The target is a methylated-DNA--[protein]-cysteine S-methyltransferase, a DNA repair enzyme, from a mine drainage metagenome; the sequence may cover just one domain.

Target: MNHATPNFDTLCFDIMRTPVGPLRLIADDIGLRRICFEHDRHPRAEDGAGRHDAARLAAARTQLQQYFDGVRRDFDLPLHPLGTPFQLQVWNALRGIAHGTTISYAELAARIGNPAARRAVGAANGRNPLPIVVPCHRVIGRDGSLVGFGGGLEVKRTLLALEGNAAFALH

Starting antibody Fv: VH: EVQLQQSGTVLARPGTSVKMSCKASGYTFTKSEMHWVKQRPGQGLEWIGSIIPRIGIANYKQKFKGKAKLTAVTSASTAYMEVNSLTNEDSAVYYCTRWDSITDEEYWGQGTLVTVSA VL: DIQMTQTTSSLSASLGDRVTIGCRASQDSEFIYNWYQQKPDGAVRLLIYYADKLASGVPSRFSGSGSGTHFSLTISNLEQEDIGTYFCHQDGLLTRTFGSGTKLEIK

The site spans strand and loop residues from Ile15 to Arg24 and Cys36 to Asp40, plus helices carrying Arg61, Gln65, Asp69 and Glu154 to Leu162. Numbering is sequential along each chain, and residues not marked heavy-chain or light-chain belong to the target. Nothing here is measured in a lab: every structure and outcome is computed.

## Heavy-chain 33, light-chain 93

Problem: Heavy-chain Glu33, grazing Thr18 and Pro19, goes to Trp. Light-chain Leu93, packed on Val20 and Gly21, also goes to Trp. Is this a predicted gain, loss or neutral change?

Solution: A gain, and both are kept. Heavy-chain Trp33 packs on Arg17, Thr18 and Pro19. Light-chain Trp93 retains leucine's contacts, including a backbone hydrogen bond to Glu38, and reaches Glu154 and Val155. The broad rings probably cover this surface better.

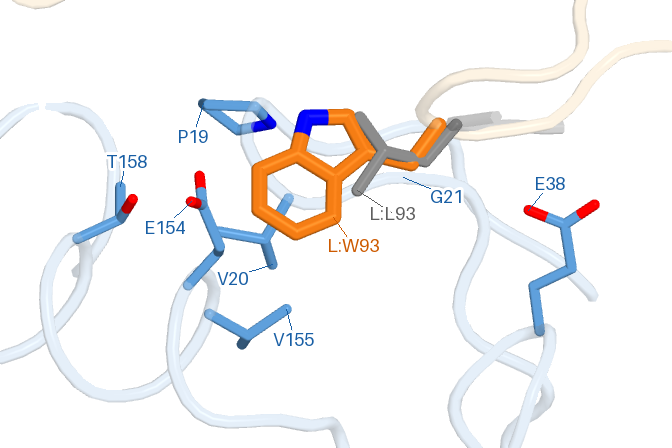
Light-chain Leu93 to Trp near Val20, Gly21, Glu154 and Val155, with the old side chain gray, the new one orange and target residues blue. Only one of the repeated predictions is pictured each time, with dashes for its possible hydrogen bonds; a bond that most other predictions lack is treated as absent in the text.

## Heavy-chain 101

Problem: Heavy-chain Ser101 hydrogen-bonds to Gln65, to Arg17's backbone and, through its own backbone, to Arg61. If we can afford only improvements, does Ser101 to Asp qualify?

Solution: It doesn't; predicted binding falls sharply, and no reliable complex emerges. A larger, charged group may not fit among serine's close partners.

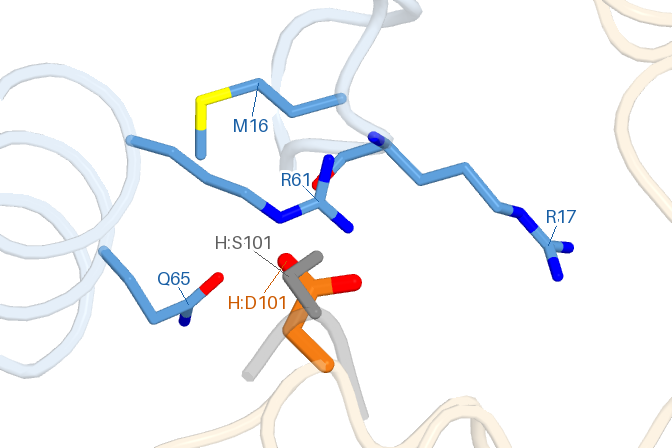
Heavy-chain Ser101 to Asp, with Arg17, Arg61 and Gln65.

## Light-chain 30 and 96

Problem: Neither light-chain Glu30 nor light-chain Arg96 steadily touches the target. Is Glu30 to Arg with Arg96 to Glu neutral?

Solution: No, it is predicted to be beneficial, and both carry forward. Light-chain Arg30 brushes Arg24 and Asp47, while light-chain Glu96 makes no lasting contact. Positive charge may suit the acidic neighborhood of Glu38 and Asp47, but neither mutation is isolated.

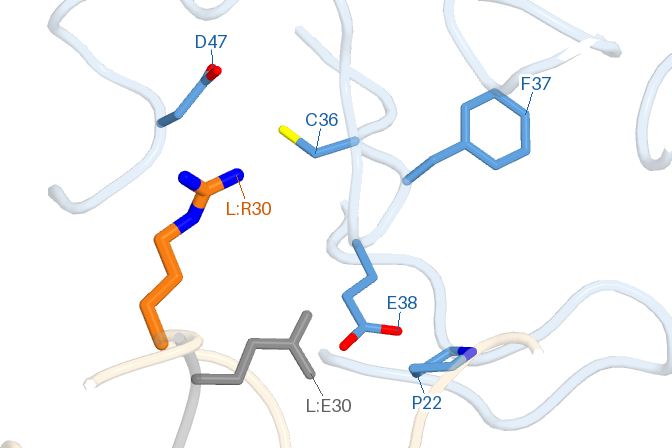
Light-chain Glu30 to Arg, with Phe37, Glu38 and Asp47.

## Heavy-chain 33, light-chain 92

Problem: Heavy-chain Trp33, lying on Arg17 through Pro19, goes to Glu. Light-chain Gly92, skimming Pro22 and Glu38, goes to Glu. Which way does affinity shift?

Solution: Steeply downward in the prediction, with no dependable placement on the target. Lost ring packing and a new acid near Glu38 could both contribute.

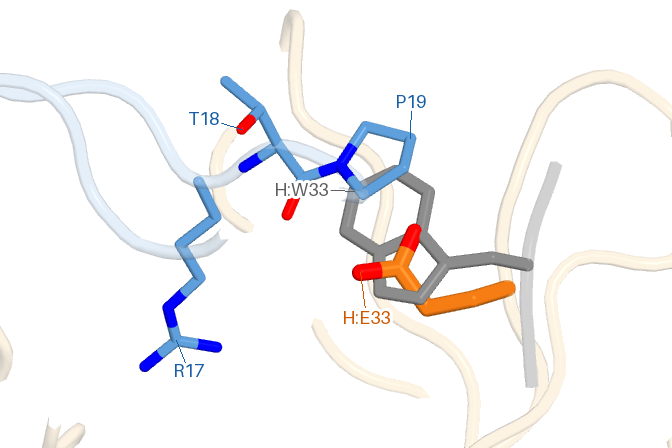
Heavy-chain Trp33 to Glu, with Arg17, Thr18 and Pro19.

## Heavy-chain 102

Problem: Heavy-chain Ile102 only grazes Gln65. Does Ile102 to Val improve binding?

Solution: No, it is modelled as roughly neutral and is not kept. Valine grazes Gln65 too, so the missing carbon probably contributed little.

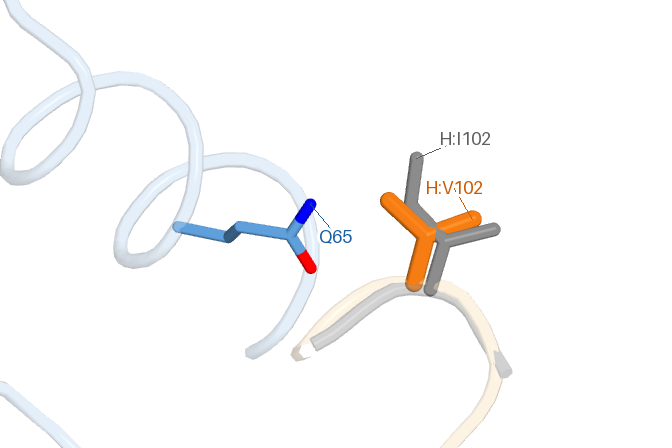
Heavy-chain Ile102 to Val, beside Gln65.

## Heavy-chain 33

Problem: Heavy-chain Trp33 to Glu now comes alone, replacing the ring on Arg17, Thr18 and Pro19. Gain, loss or neutral?

Solution: A predicted loss. Glutamate packs only on Pro19, although heavy-chain Arg54 picks up contact with Asp69. This supports a real role for the ring in the model, and the milder drop suggests that light-chain Gly92 to Glu did additional harm earlier.

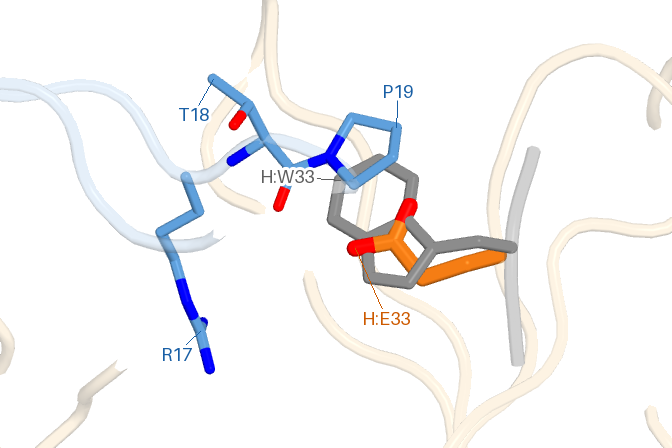
Heavy-chain Trp33 to Glu, against Arg17, Thr18 and Pro19.

## Heavy-chain 31

Problem: Heavy-chain Lys31 rests against Asp69. On a budget for improvements only, does Lys31 to Asn qualify?

Solution: It doesn't; computed binding goes down. Asparagine still touches Asp69, so contacts alone don't explain it. Lysine's charge and flexible reach may suit this acid.

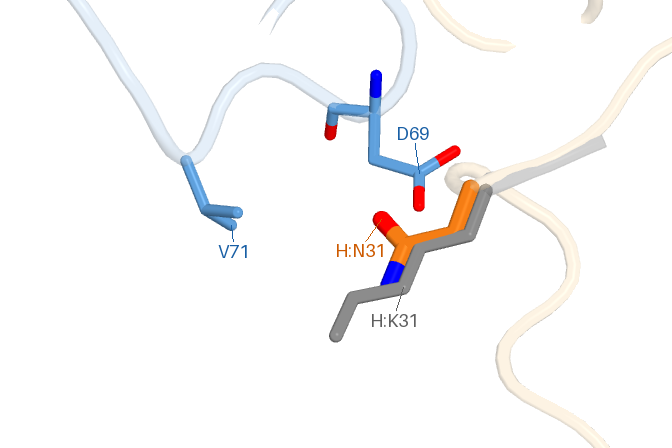
Heavy-chain Lys31 to Asn, with Asp69 and Val71.

## Heavy-chain 102

Problem: Heavy-chain Ile102, in light contact with Gln65, goes to Met. Is that neutral?

Solution: Yes, the prediction hardly moves, and isoleucine stays. Methionine packs more fully on Gln65, but nonpolar contact with this polar residue apparently adds little.

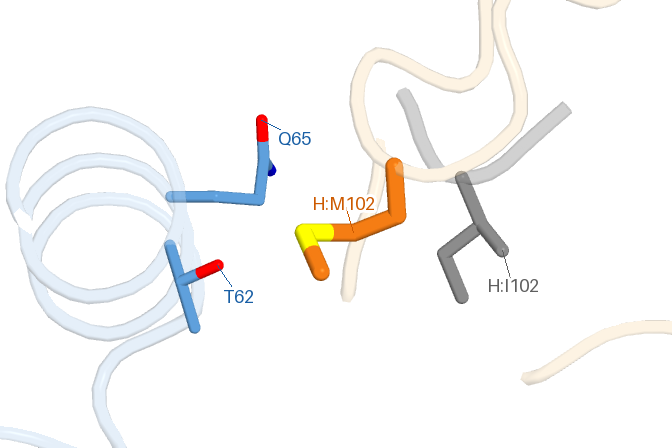
Heavy-chain Ile102 to Met, with Thr62 and Gln65.

## Heavy-chain 99 and 101

Problem: Heavy-chain Trp99 packs on Arg17, and heavy-chain Ser101 on Gln65. Where does affinity go with Trp99 to Arg and Ser101 to Arg?

Solution: Far downward, as computed; the complex cannot be modelled with confidence. Two long cations near Arg17 and Arg61 plausibly bring repulsion and crowding, though their shares are unknown.

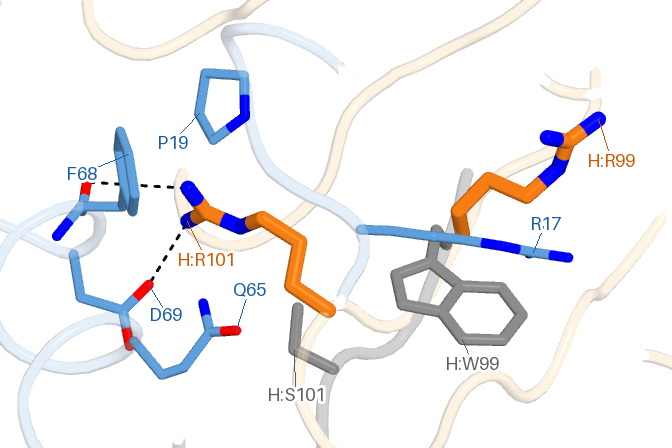
Heavy-chain Trp99 to Arg and Ser101 to Arg, with Arg17, Pro19 and Gln65.

## Heavy-chain 54, light-chain 30

Problem: Heavy-chain Arg54 hydrogen-bonds to the backbones of Phe68 and Leu162, and light-chain Arg30 brushes Arg24 and Asp47. Does Arg54 to Thr with Arg30 to Gln improve binding?

Solution: No, predicted binding is much worse, with no trustworthy structure. Threonine is probably too short to bridge those backbones, but the light-chain mutation may matter too.

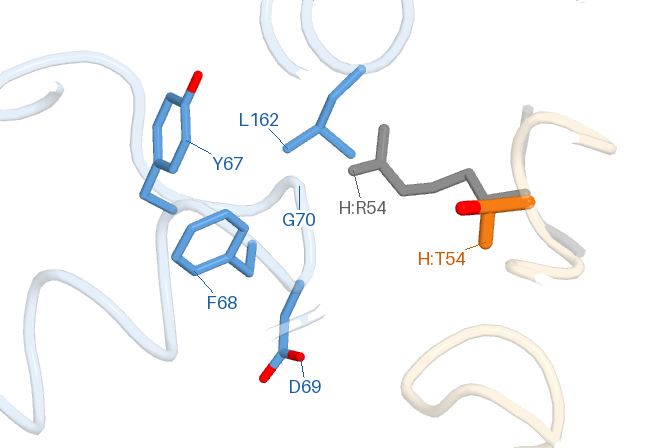
Heavy-chain Arg54 to Thr, with Phe68, Asp69 and Leu162.

## Position 31 in both chains

Problem: Heavy-chain Lys31, against Asp69, goes to Arg. Light-chain Phe31, covering Pro22, Leu23, Arg24, Phe37 and Glu38, goes to Leu. Gain, loss or neutral?

Solution: A computed loss. Heavy-chain Arg31 still meets Asp69, while light-chain Leu31 keeps only Glu38. Lost aromatic coverage is a likely cause, but the pair cannot be separated.

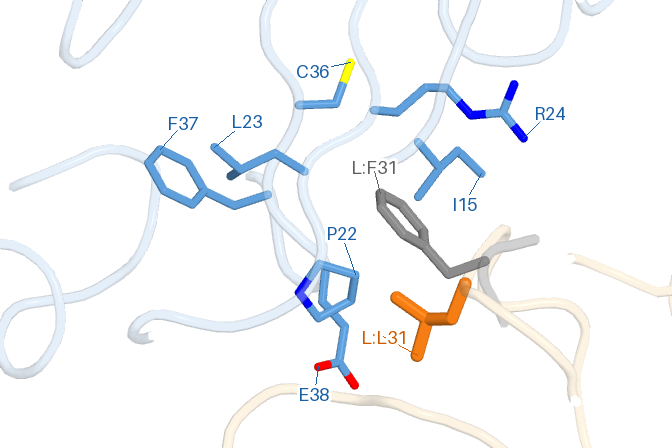
Light-chain Phe31 to Leu, with Pro22, Leu23, Arg24, Phe37 and Glu38.

## Heavy-chain 31, light-chain 30

Problem: Heavy-chain Lys31, on Asp69, goes to Ile, and light-chain Arg30, skimming Arg24 and Asp47, goes to Gln. Does this qualify as an improvement?

Solution: It doesn't; expected binding drops heavily. Isoleucine still packs on Asp69, and glutamine's backbone hydrogen-bonds to Arg24. Each mutation removes a positive charge near a target acid, which may explain the result.

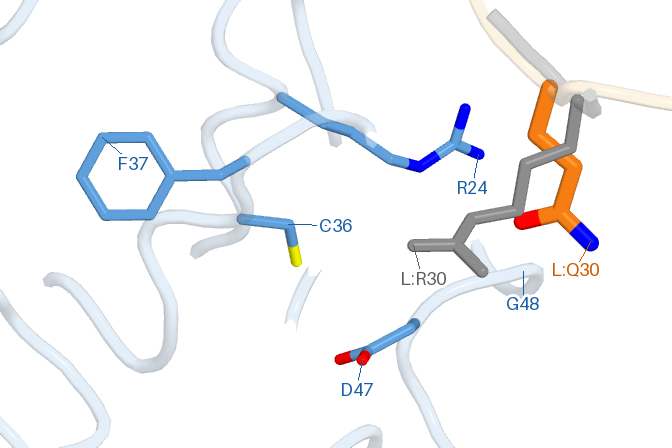
Light-chain Arg30 to Gln, with Arg24, Phe37 and Asp47.

## Light-chain 29

Problem: Light-chain Ser29 just brushes Glu38. Is Ser29 to Val neutral?

Solution: No, it is modelled as beneficial and joins the best design so far. Valine also just brushes Glu38, so the effect may be indirect. Heavy-chain Asn59 gains a hydrogen bond to Thr158, and heavy-chain Arg54 trades Leu162's backbone for Asp69's. Light-chain Phe31 loses Leu23, and light-chain Lys53 loses His52. Perhaps valine reshapes its loop and shifts the fit.

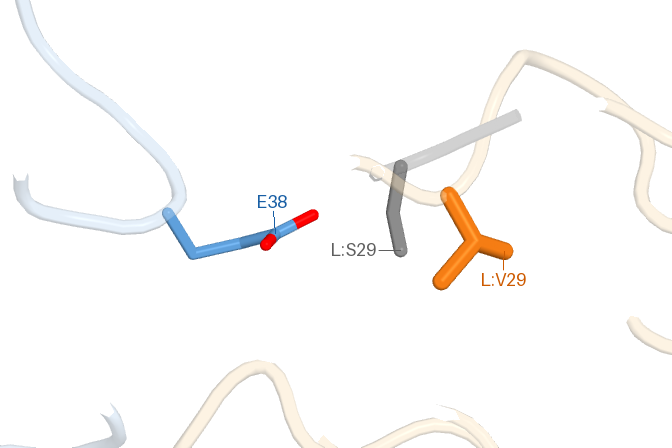
Light-chain Ser29 to Val, beside Glu38.

## Heavy-chain 102

Problem: Heavy-chain Ile102 still grazes Gln65. With light-chain Val29 present, which way does Ile102 to Val move affinity?

Solution: Neither way; predicted affinity is about unchanged, and isoleucine remains. Valine has no steady contact, and light-chain Asp91 loses Pro22. Both contacts appear dispensable.

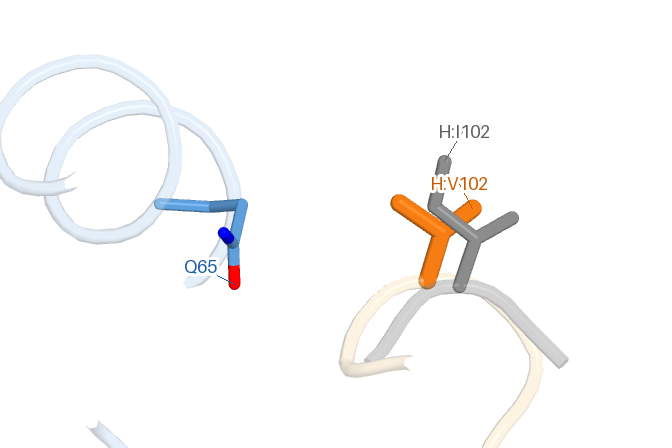
Heavy-chain Ile102 to Val, near Gln65.

## Light-chain 94

Problem: Light-chain Leu94 packs on Glu154. Does Leu94 to Tyr improve binding?

Solution: No, it makes predicted binding worse, so leucine stays. Tyrosine still packs on Glu154, but heavy-chain Ile52 loses Leu162, and heavy-chain Arg54 swings from Asp69 back to Leu162. The bulkier ring may disturb the overall fit.

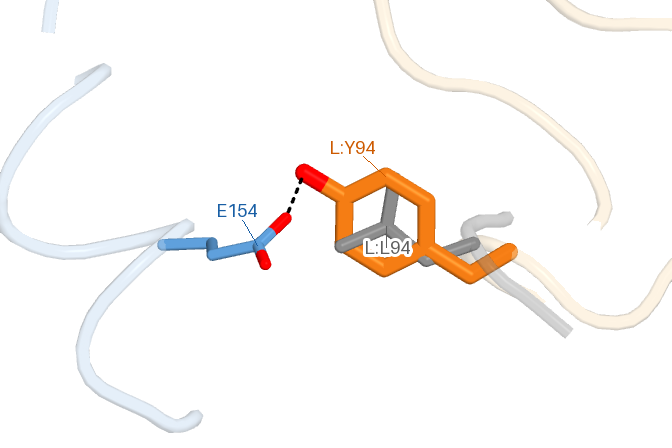
Light-chain Leu94 to Tyr, beside Glu154.

## What this target wants

The overall best design carries heavy-chain Glu33 to Trp and light-chain Ser29 to Val, Glu30 to Arg, Leu93 to Trp and Arg96 to Glu. It is predicted to bind far better than the start, with a confidently modelled interface.

Final design: VH: EVQLQQSGTVLARPGTSVKMSCKASGYTFTKSWMHWVKQRPGQGLEWIGSIIPRIGIANYKQKFKGKAKLTAVTSASTAYMEVNSLTNEDSAVYYCTRWDSITDEEYWGQGTLVTVSA VL: DIQMTQTTSSLSASLGDRVTIGCRASQDVRFIYNWYQQKPDGAVRLLIYYADKLASGVPSRFSGSGSGTHFSLTISNLEQEDIGTYFCHQDGWLTETFGSGTKLEIK

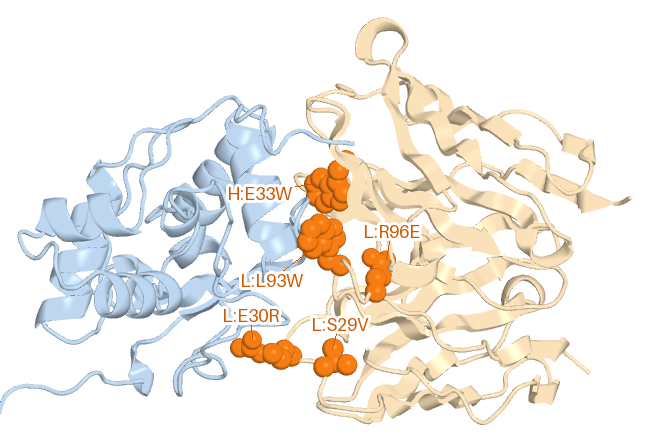
The whole final complex, with the target pale blue, the binder pale orange and side chains that differ from the start as orange spheres.

The predictions favor aromatic rings over the stretch from Arg17 to Arg24: heavy-chain Trp33 and Trp99, and light-chain Trp93 and Phe31. Only heavy-chain Trp33 is tested alone.

They also favor complementary charge. Heavy-chain Lys31 sits by Asp69, and light-chain Arg30 ends up in a salt bridge with Asp47. Heavy-chain Glu106 and light-chain Asp91 pair with Arg17, and heavy-chain Asp104 with Arg61, though these acids are never varied. Heavy-chain Arg54 supplies long-reaching hydrogen bonds to the backbones of Phe68 and Asp69.

Elsewhere, the predictions prefer small serine at heavy-chain 101, valine at light-chain 29 and leucine at light-chain 94, while heavy-chain 102 accepts Ile, Val or Met. They disfavor shrinking the rings, removing cations near target acids, and putting charged side chains at heavy-chain 101 or, probably, an acid at light-chain 92.